The binder covers a mostly helical surface of a histidine triad (HIT) protein from Pseudomonadota. One target helix supplies most of it, running from a cluster of glutamates through a nonpolar stretch of alanines and isoleucines, with an arginine and a short piece of strand alongside. All binding outcomes here are predictions from computed models of the complex, and neither they nor the structures are measured.

Target sequence: MINDFALHPQLAADTDLVTDGPLSHVLLMNDARYPWLILVPKRANLVDYDDLSADERKLLGDECAIASATLKRRFNADKTNVAMLGNMVPQLHCHVVARFKNDAAWPGPIWGVGKAEPYEEETGNERLAILRADLISAFKHL

Starting minibinder, 80 residues: SVEYVVIRFDLRGVSEEAKAELRRRMEKVAEEHGDDEALTNQLKYAAELVKKGKKVFFIVVEKEDEDLILELKRFVEENK

Predicted starting complex, target first:
Amino acid sequence: MINDFALHPQLAADTDLVTDGPLSHVLLMNDARYPWLILVPKRANLVDYDDLSADERKLLGDECAIASATLKRRFNADKTNVAMLGNMVPQLHCHVVARFKNDAAWPGPIWGVGKAEPYEEETGNERLAILRADLISAFKHL
Amino acid sequence: SVEYVVIRFDLRGVSEEAKAELRRRMEKVAEEHGDDEALTNQLKYAAELVKKGKKVFFIVVEKEDEDLILELKRFVEENK
């Protein structure tokens, strides 16, 4: 029996691909309220953080740090939040969310606050193109 | 850090023949500048978006490459 990686359908439905890092798909969440990336390690059968090897944990950490720095620089964010919350979607994924003192949920977490606001097509396409350029460049240094 | 230029393409009203020619021009620029990975990655990505029927998209390049992309945009505008 062959076990191959496949992105969970709910993650695929809620996001668009920005680019790949050395370990993960980097996805943009379809919610214009926050610049919000989701990193999904491209390994089969990963559910929780402890399923990663030590080397994979280091790679994911480096990818998250680069994503965080990219969001802060690009959007002039006040902070980022990095979280692995996934009871509804069991496939291991890491959220990296830009946060602003005037954002919809500040100072609380974004979960359970308001409703997602899908990107207008052009705005979303522009953000994807910019983030793709940023992250391709930044990931070369790994 | 690198300063980027963001160039919008709008293919609404552009014939399939002109879209195919746009893809050929993008591929030619990428081939001619094959040692410029940032430029060629953007052009290959854009060519795929055209192939998939994306009507509005953006190319992001360094300032020094802007004129190469503006030539492609001029072609699009002339073929509406």
């Amino acid at each position: 029996m062959i076990n191959d990686f496949a992105l969970h359908p709910q993650l695929a439905a809620d996001t668009d691909l920005v680019t790949d890092g050395p370990l993960s798909h980097v996805l943009l969440m379809n919610d214009a309220r926050y610049p919000w990336l989701i990193l999904v390690p491209k390994r089969a059968n990963l559910v929780d953080y402890d399923d990663l090897s030590a080397d994979e944990r280091k790679l994911l950490g480096d990818e998250c740090a680069i994503a965080s720095a990219t969001l802060k620089r690009r959007f002039n964010a006040d902070k980022t939040n990095v979280a692995m919350l996934g009871n509804m979607v069991p496939q291991l994924h890491c959220h990296v969310v830009a946060r602003f003192k005037n954002d919809a949920a500040w100072p609380g977490p974004i979960w359970g606050v308001g409703k997602a606001e899908p990107y207008e097509e052009e705005t979303g396409n522009e953000r994807l193109a910019i983030l793709r350029a940023d992250l391709i460049s930044a990931f070369k240094h790994l | 850090s690198v300063e980027y230029v963001v160039i919008r393409f709008d293919l609404r009203g552009v014939s399939e023949e002109a879209k195919a020619e746009l893809r050929r021009r993008m591929e030619k620029v990428a081939e001619e500048h094959g040692d410029d990975e940032a430029l060629t990655n953007q052009l290959k990505y854009a060519a795929e978006l055209v192939k998939k029927g994306k009507k509005v998209f953006f190319i992001v390049v360094e300032k020094e490459d802007e004129d190469l992309i503006l030539e492609l945009k001029r072609f699009v505008e002339e073929n509406k």

The binder meets this surface with two strands and its second helix. On strand 1, Y4 and V6 rest against target A133 and I130, and R8 forms a salt bridge with target E122. Strand 2 follows the target helix, with V56 and F58 at the acidic end and V60 over the nonpolar middle. From helix 2, E37 pairs with target K140 and Y45 lies against target R132.

## Round 1: Y4F/R8P/E37R

The Y4F/R8P/E37R variant is predicted to bind more weakly than the start, which remains the best design so far. It has no reliable modeled position, so only the old contacts can guide us. Proline at binder position 8 cannot keep the salt bridge to target E122 and fits poorly in a strand, while R37 would bring a positive charge toward target K140. Either could hurt, and the effect of Y4F cannot be separated from theirs.

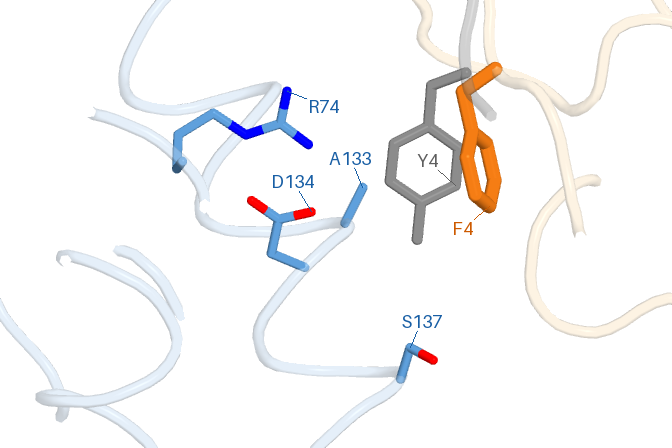
Y4F overlaid on the earlier pose, with the old side chain in gray, the new one in orange, and target R74, A133, D134 and S137 in blue. Here and below, any dashes link polar atoms that lie close in one sampled model; a bond that most other predictions lack is treated as absent in the text.

## Round 2: V6K/A38I/N41E

With V6K/A38I/N41E, the design is predicted to bind far more tightly, and all three substitutions carry forward. On strand 1, K6 keeps valine's contact with target I130 and adds a salt bridge to E126. Lysine suits this boundary, offering a hydrocarbon stem to one neighbor and a charged tip to the other.

On helix 2, A38 has no lasting contact and N41 only grazes target I136. Both replacements settle against I136, and I38 also reaches A133. Binder E37 joins them at I136, Q42 gains a hydrogen bond to the backbone of target A129, and K54 meets target E121, although F58 leaves target N125. Better nonpolar coverage and the new charge pair plausibly share the gain.

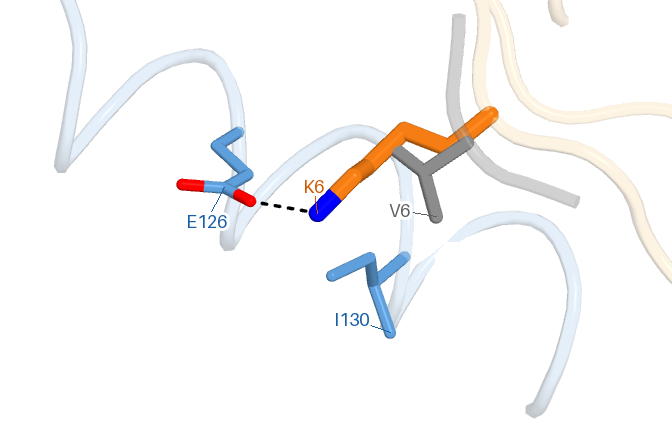
V6K beside target E126 and I130.

## Round 3: I38L

I38L alone is predicted to bind far more weakly than the best design so far, so isoleucine stays. Leucine touches the same target residues, A133 and I136, which leaves the size of the loss poorly explained. Around it, binder E37 loses target I136, K54 loses E121, and Q42 moves its hydrogen bond from the A129 backbone to R132. Shifting the side chain's branch point may change how helix 2 seats.

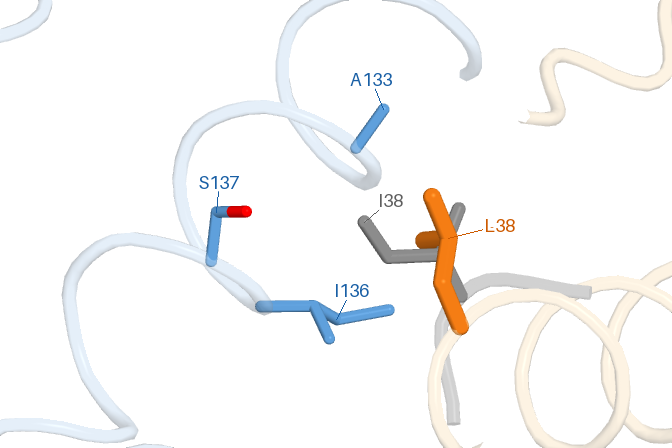
I38L with target A133, I136 and S137.

## Round 4: F58N

Predicted binding is much weaker with F58N, which is dropped. The phenylalanine on strand 2 lies against target E122 and E126, whose side chains offer nonpolar carbons as well as charge. A short, polar asparagine probably cannot cover that surface, though the variant's placement is too uncertain to show its contacts.

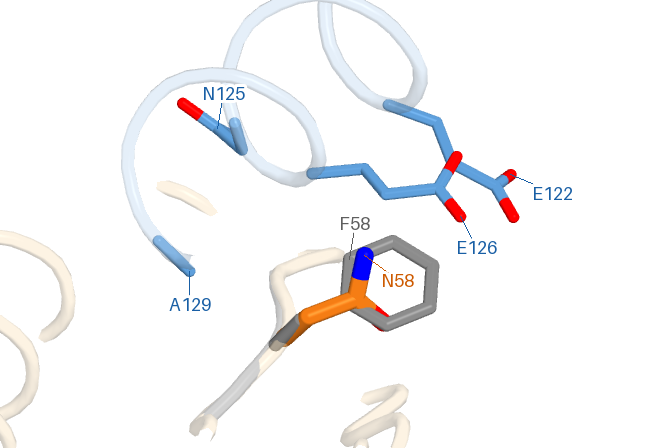
F58N superimposed on the earlier pose, near target E122, N125, E126 and A129.

## Round 5: E41L/V56R/V60F

E41L/V56R/V60F is predicted to bind far more weakly and is set aside. No dependable arrangement of the complex emerges. In the best design so far, E41 touches target I136, V56 makes backbone hydrogen bonds to target E121 and N125, and V60 nestles among A129, I130 and A133. Phenylalanine may be too bulky for that last site, but the other substitutions could also contribute.

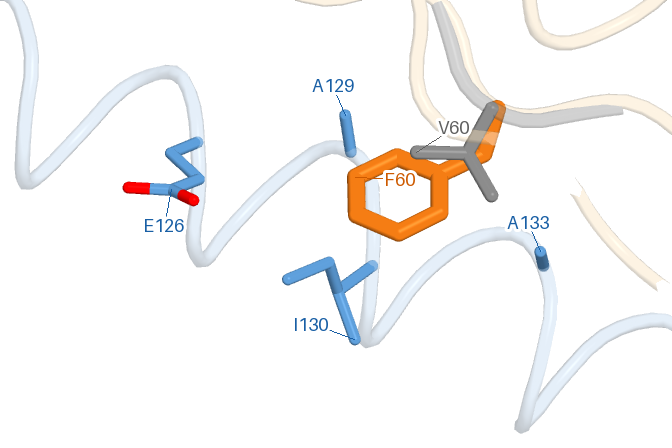
V60F placed on the earlier pose, facing target E126, A129, I130 and A133.

## Round 6: V29I/F58Y/V60A

Combining V29I/F58Y/V60A gives much weaker predicted binding, and none is kept. Binder position 29, in helix 1, makes no lasting target contact with either side chain. Y58 hydrogen bonds to target E122 and lies against N125 and E126, while the shortened A60 keeps A129 and I130 but loses A133. Binder K55 and V56 also lose their backbone hydrogen bonds to target E121, and F57 leaves N125. Strand 2 appears less well seated, despite new contacts from binder Y4 and Q42.

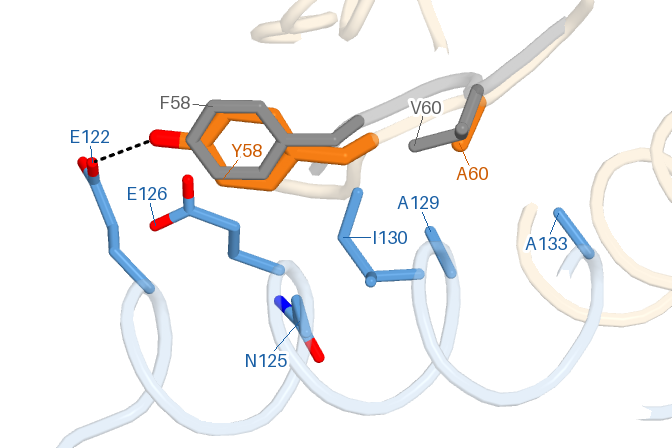
F58Y/V60A along target E122, N125, E126, A129, I130 and A133.

## Round 7: K6V/Q42E/Y45R

The K6V/Q42E/Y45R design is predicted to bind far more weakly, leaving the best design so far unchanged. V6 gives up the salt bridge to target E126 and touches A129 instead. E42 trades a hydrogen bond to the A129 backbone for a salt bridge with target R132, but R45 puts a like charge beside that same arginine and loses tyrosine's contact with target L17. The binder shifts, and its E37, I38 and E41 all leave target I136. The new charge pair apparently cannot repay these losses.

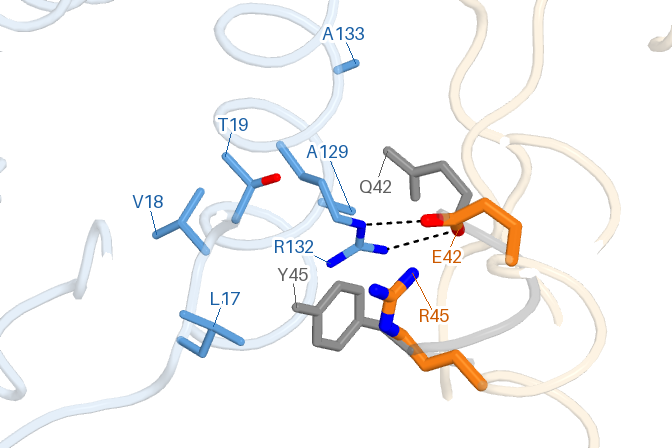
Q42E/Y45R with target L17, V18, T19, A129, R132 and A133.

## Round 8: Y4L/E41Q/F58L

For Y4L/E41Q/F58L, the prediction is much weaker binding, and the variant is not retained. L4 rests on target A133, which tyrosine only brushes, and Q41 keeps I136 while adding a hydrogen bond to target T19. L58, however, holds only E126 and loses E122. The salt bridge from binder R8 to E122 disappears too, as does the backbone hydrogen bond from K55 to E121. Losses at the target's acidic end seem to outweigh the gains, though no substitution is isolated.

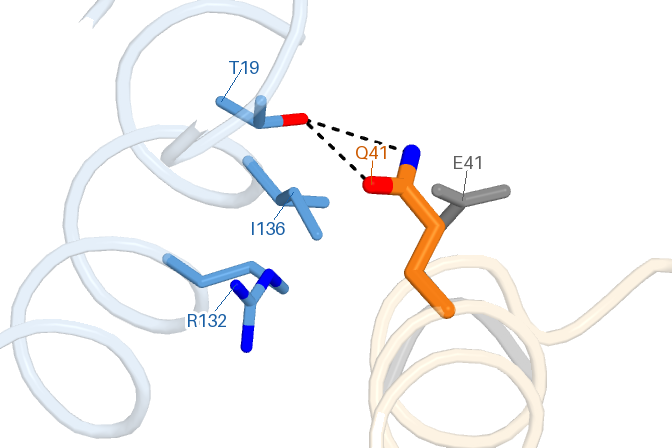
E41Q near target T19, R132 and I136.

## Round 9: Y4F

On its own, Y4F is predicted to bind more tightly and joins the best design so far. Tyrosine only skims target A133, D134 and S137, whereas phenylalanine sits against A133 and D134. Removing the hydroxyl may spare the cost of partly burying a polar group. The result also suggests that the loss in round 1 comes from R8P, E37R or both, although the surrounding sequence now differs.

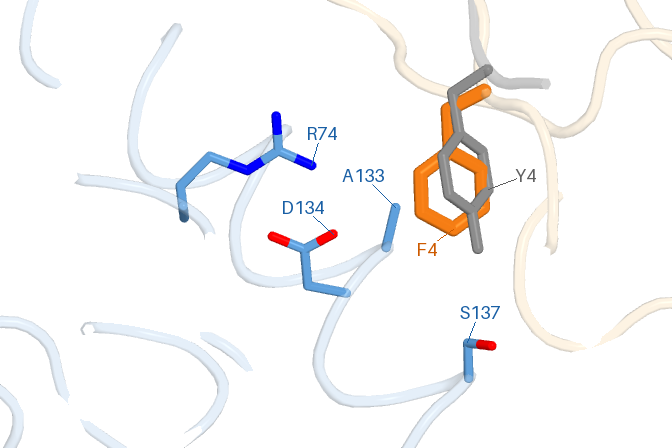
Y4F among target R74, A133, D134 and S137.

## Round 10: G34P

G34P leaves predicted binding about the same, and glycine stays. Neither residue makes lasting contact with the target from this binder loop, which seems to tolerate proline's restricted backbone without benefiting.

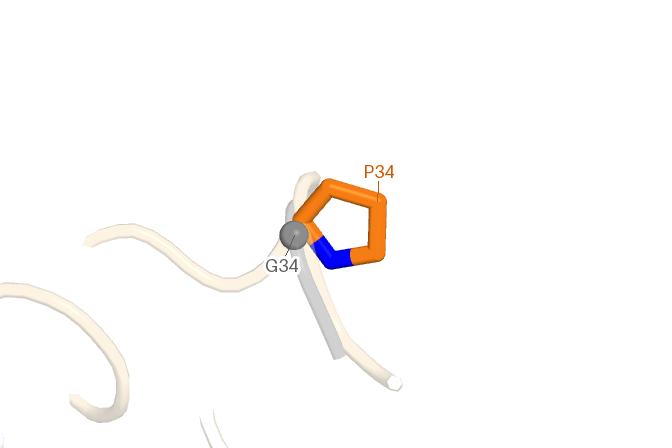
G34P, with no target residue close enough to be drawn.

## Round 11: K6M/E37V/K54M

K6M/E37V/K54M is predicted to bind more weakly and is not carried forward. M6 still touches target E126, but it cannot form the salt bridge and no longer reaches I130. V37 and M54 keep their respective contacts with target I136 and E121, while binder I38 loses A133. Removing two positive charges near the target's glutamates is a reasonable explanation, though E37V may play a part.

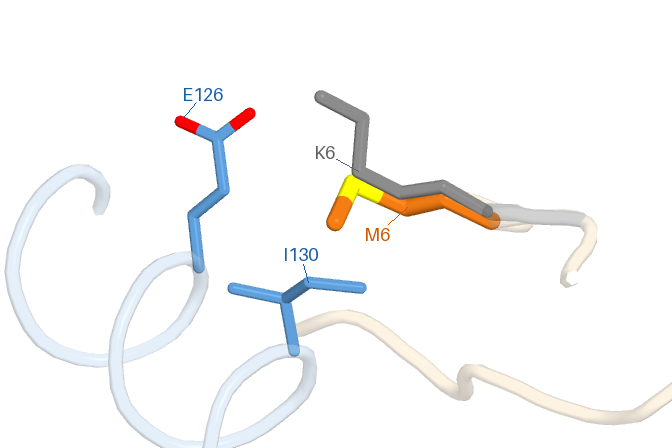
K6M next to target E126 and I130.

## Round 12: E37P

With E37P, the design is predicted to bind about as tightly as before, so glutamate remains. Proline preserves the contact with target I136, and binder E41 and Q42 gain hydrogen bonds to target T19 and R132 without evident benefit. A negative charge at binder position 37 therefore looks dispensable.

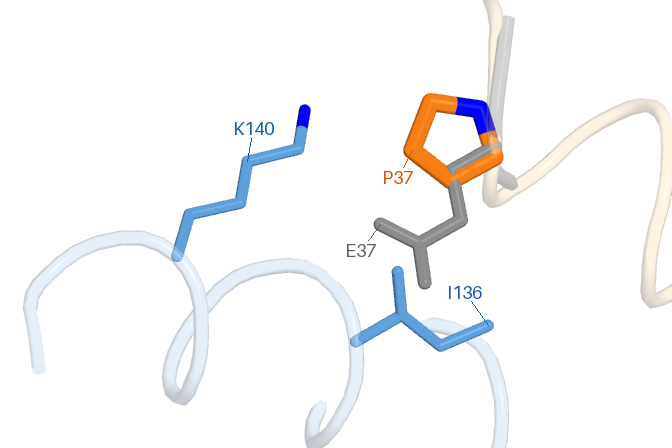
E37P beside target I136 and K140.

## Round 13: F4M

F4M makes little difference to predicted binding, and phenylalanine is kept. Methionine only grazes target A133 and S137, where the ring rests on A133 and D134, so the contacts alone do not explain the tie. Taken with round 9, it suggests that nonpolar character matters more here than aromaticity.

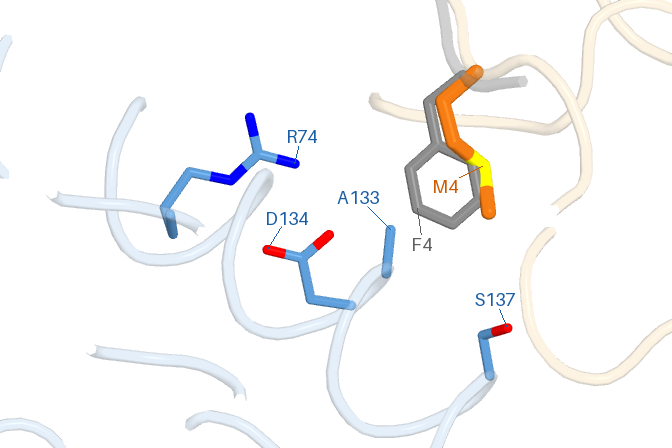
F4M with target R74, A133, D134 and S137.

## Round 14: K6T/V56F/V60W

The K6T/V56F/V60W variant is predicted to bind far more weakly and is discarded. Its position on the target is unresolved. Threonine cannot replace lysine's salt bridge to target E126, and large rings now stand in for two valines where strand 2 runs close to the target helix. Crowding is plausible, as in round 5, but both rounds alter binder positions 56 and 60 together.

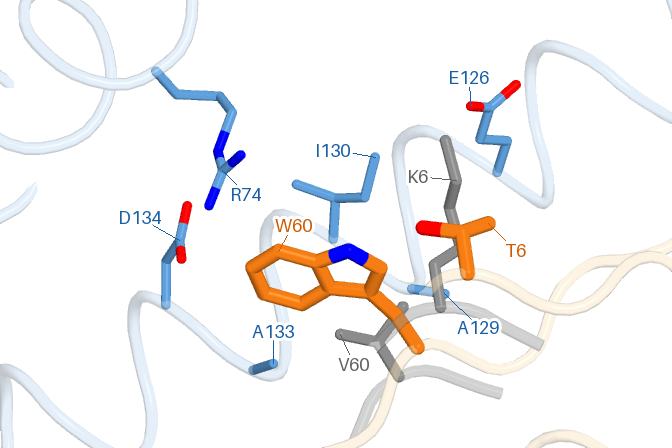
K6T/V60W with target R74, E126, A129, I130, A133 and D134.

## Round 15: K6V/G34P/Q42E

Predicted binding falls steeply with K6V/G34P/Q42E, and the best design so far stands. The model offers no trustworthy view of the new contacts. Valine removes the charge that pairs with target E126, and glutamate lacks the amide with which Q42 can donate a hydrogen bond to the target's A129 backbone. Since G34P alone is neutral, suspicion falls on K6V/Q42E, a pair also present in round 7.

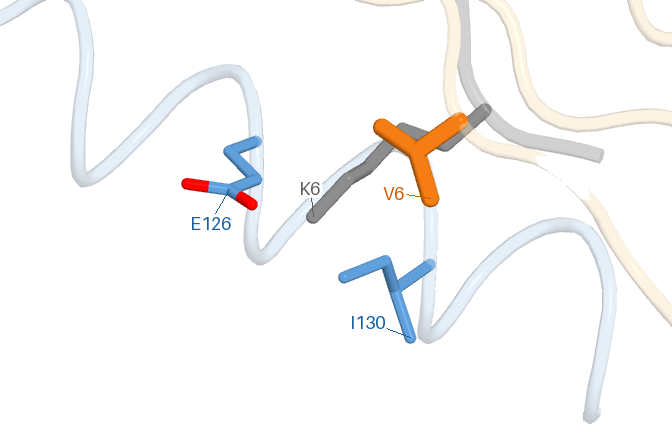
K6V near target E126 and I130.

## Round 16: E41W

E41W is predicted to bind more weakly, so glutamate stays. Where E41 touches only target I136, tryptophan spreads across target L17, T19, D20, R132 and I136. Meanwhile binder Y45 loses target L17 and meets L128. The large ring may displace its neighbor or shield polar groups from water, costing more than the broader contact provides.

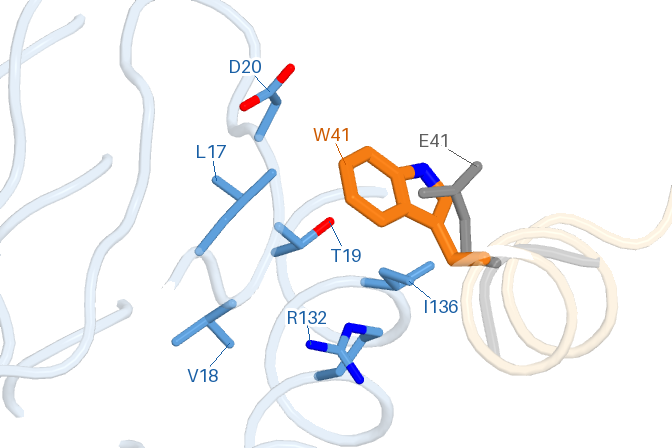
E41W among target L17, V18, T19, D20, R132 and I136.

## Round 17: F4H/R8Q/F58P

F4H/R8Q/F58P is predicted to bind much more weakly and is not adopted. H4 keeps target A133 but loses D134, and Q8 gives up the salt bridge to E122. P58 touches target N125 and E126 but also leaves E122. Binder K55 and V56 lose backbone hydrogen bonds to target E121 and N125, respectively, consistent with proline distorting strand 2, although all three substitutions may contribute.

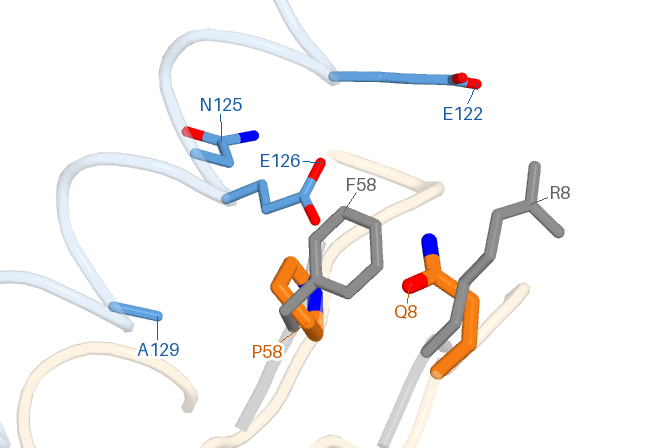
R8Q/F58P beside target E122, N125, E126 and A129.

## What the predictions favor

The best design overall comes from round 9. It carries Y4F/V6K/A38I/N41E, has a confidently modeled interface, and is predicted to bind far more tightly than the start.

Final sequence: SVEFVKIRFDLRGVSEEAKAELRRRMEKVAEEHGDDEILTEQLKYAAELVKKGKKVFFIVVEKEDEDLILELKRFVEENK

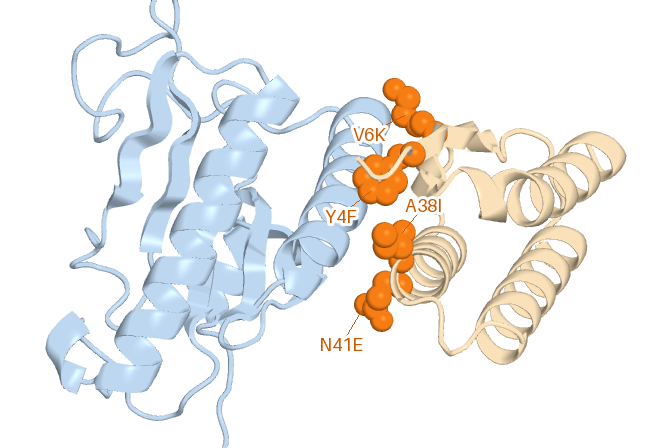
The final complex, with the target in pale blue, the binder in pale orange, and side chains that differ from the start as orange spheres.

At the acidic end of the target helix, the predictions favor long, positive binder side chains, with K6 pairing with target E126 and R8 with E122. They also favor phenylalanine at binder position 58, lying across both glutamates, and a strand 2 that keeps its backbone hydrogen bonds to the target.

Over the nonpolar stretch, shape appears to matter most. Binder position 38 strongly prefers isoleucine to leucine against target A133 and I136, position 4 takes phenylalanine or methionine, and position 41 does better with glutamate than tryptophan. Compact valines at binder positions 56 and 60, and Q42 and Y45 beside target R132, look worth keeping, though their support, like that for K6 and R8, comes only from combined substitutions. Binder positions 34 and 37 tolerate proline.

The predictions argue against prolines in the contacting strands, bulky replacements for the strand 2 valines, added positive charge beside target R132, and loss of the salt bridges to target E122 and E126.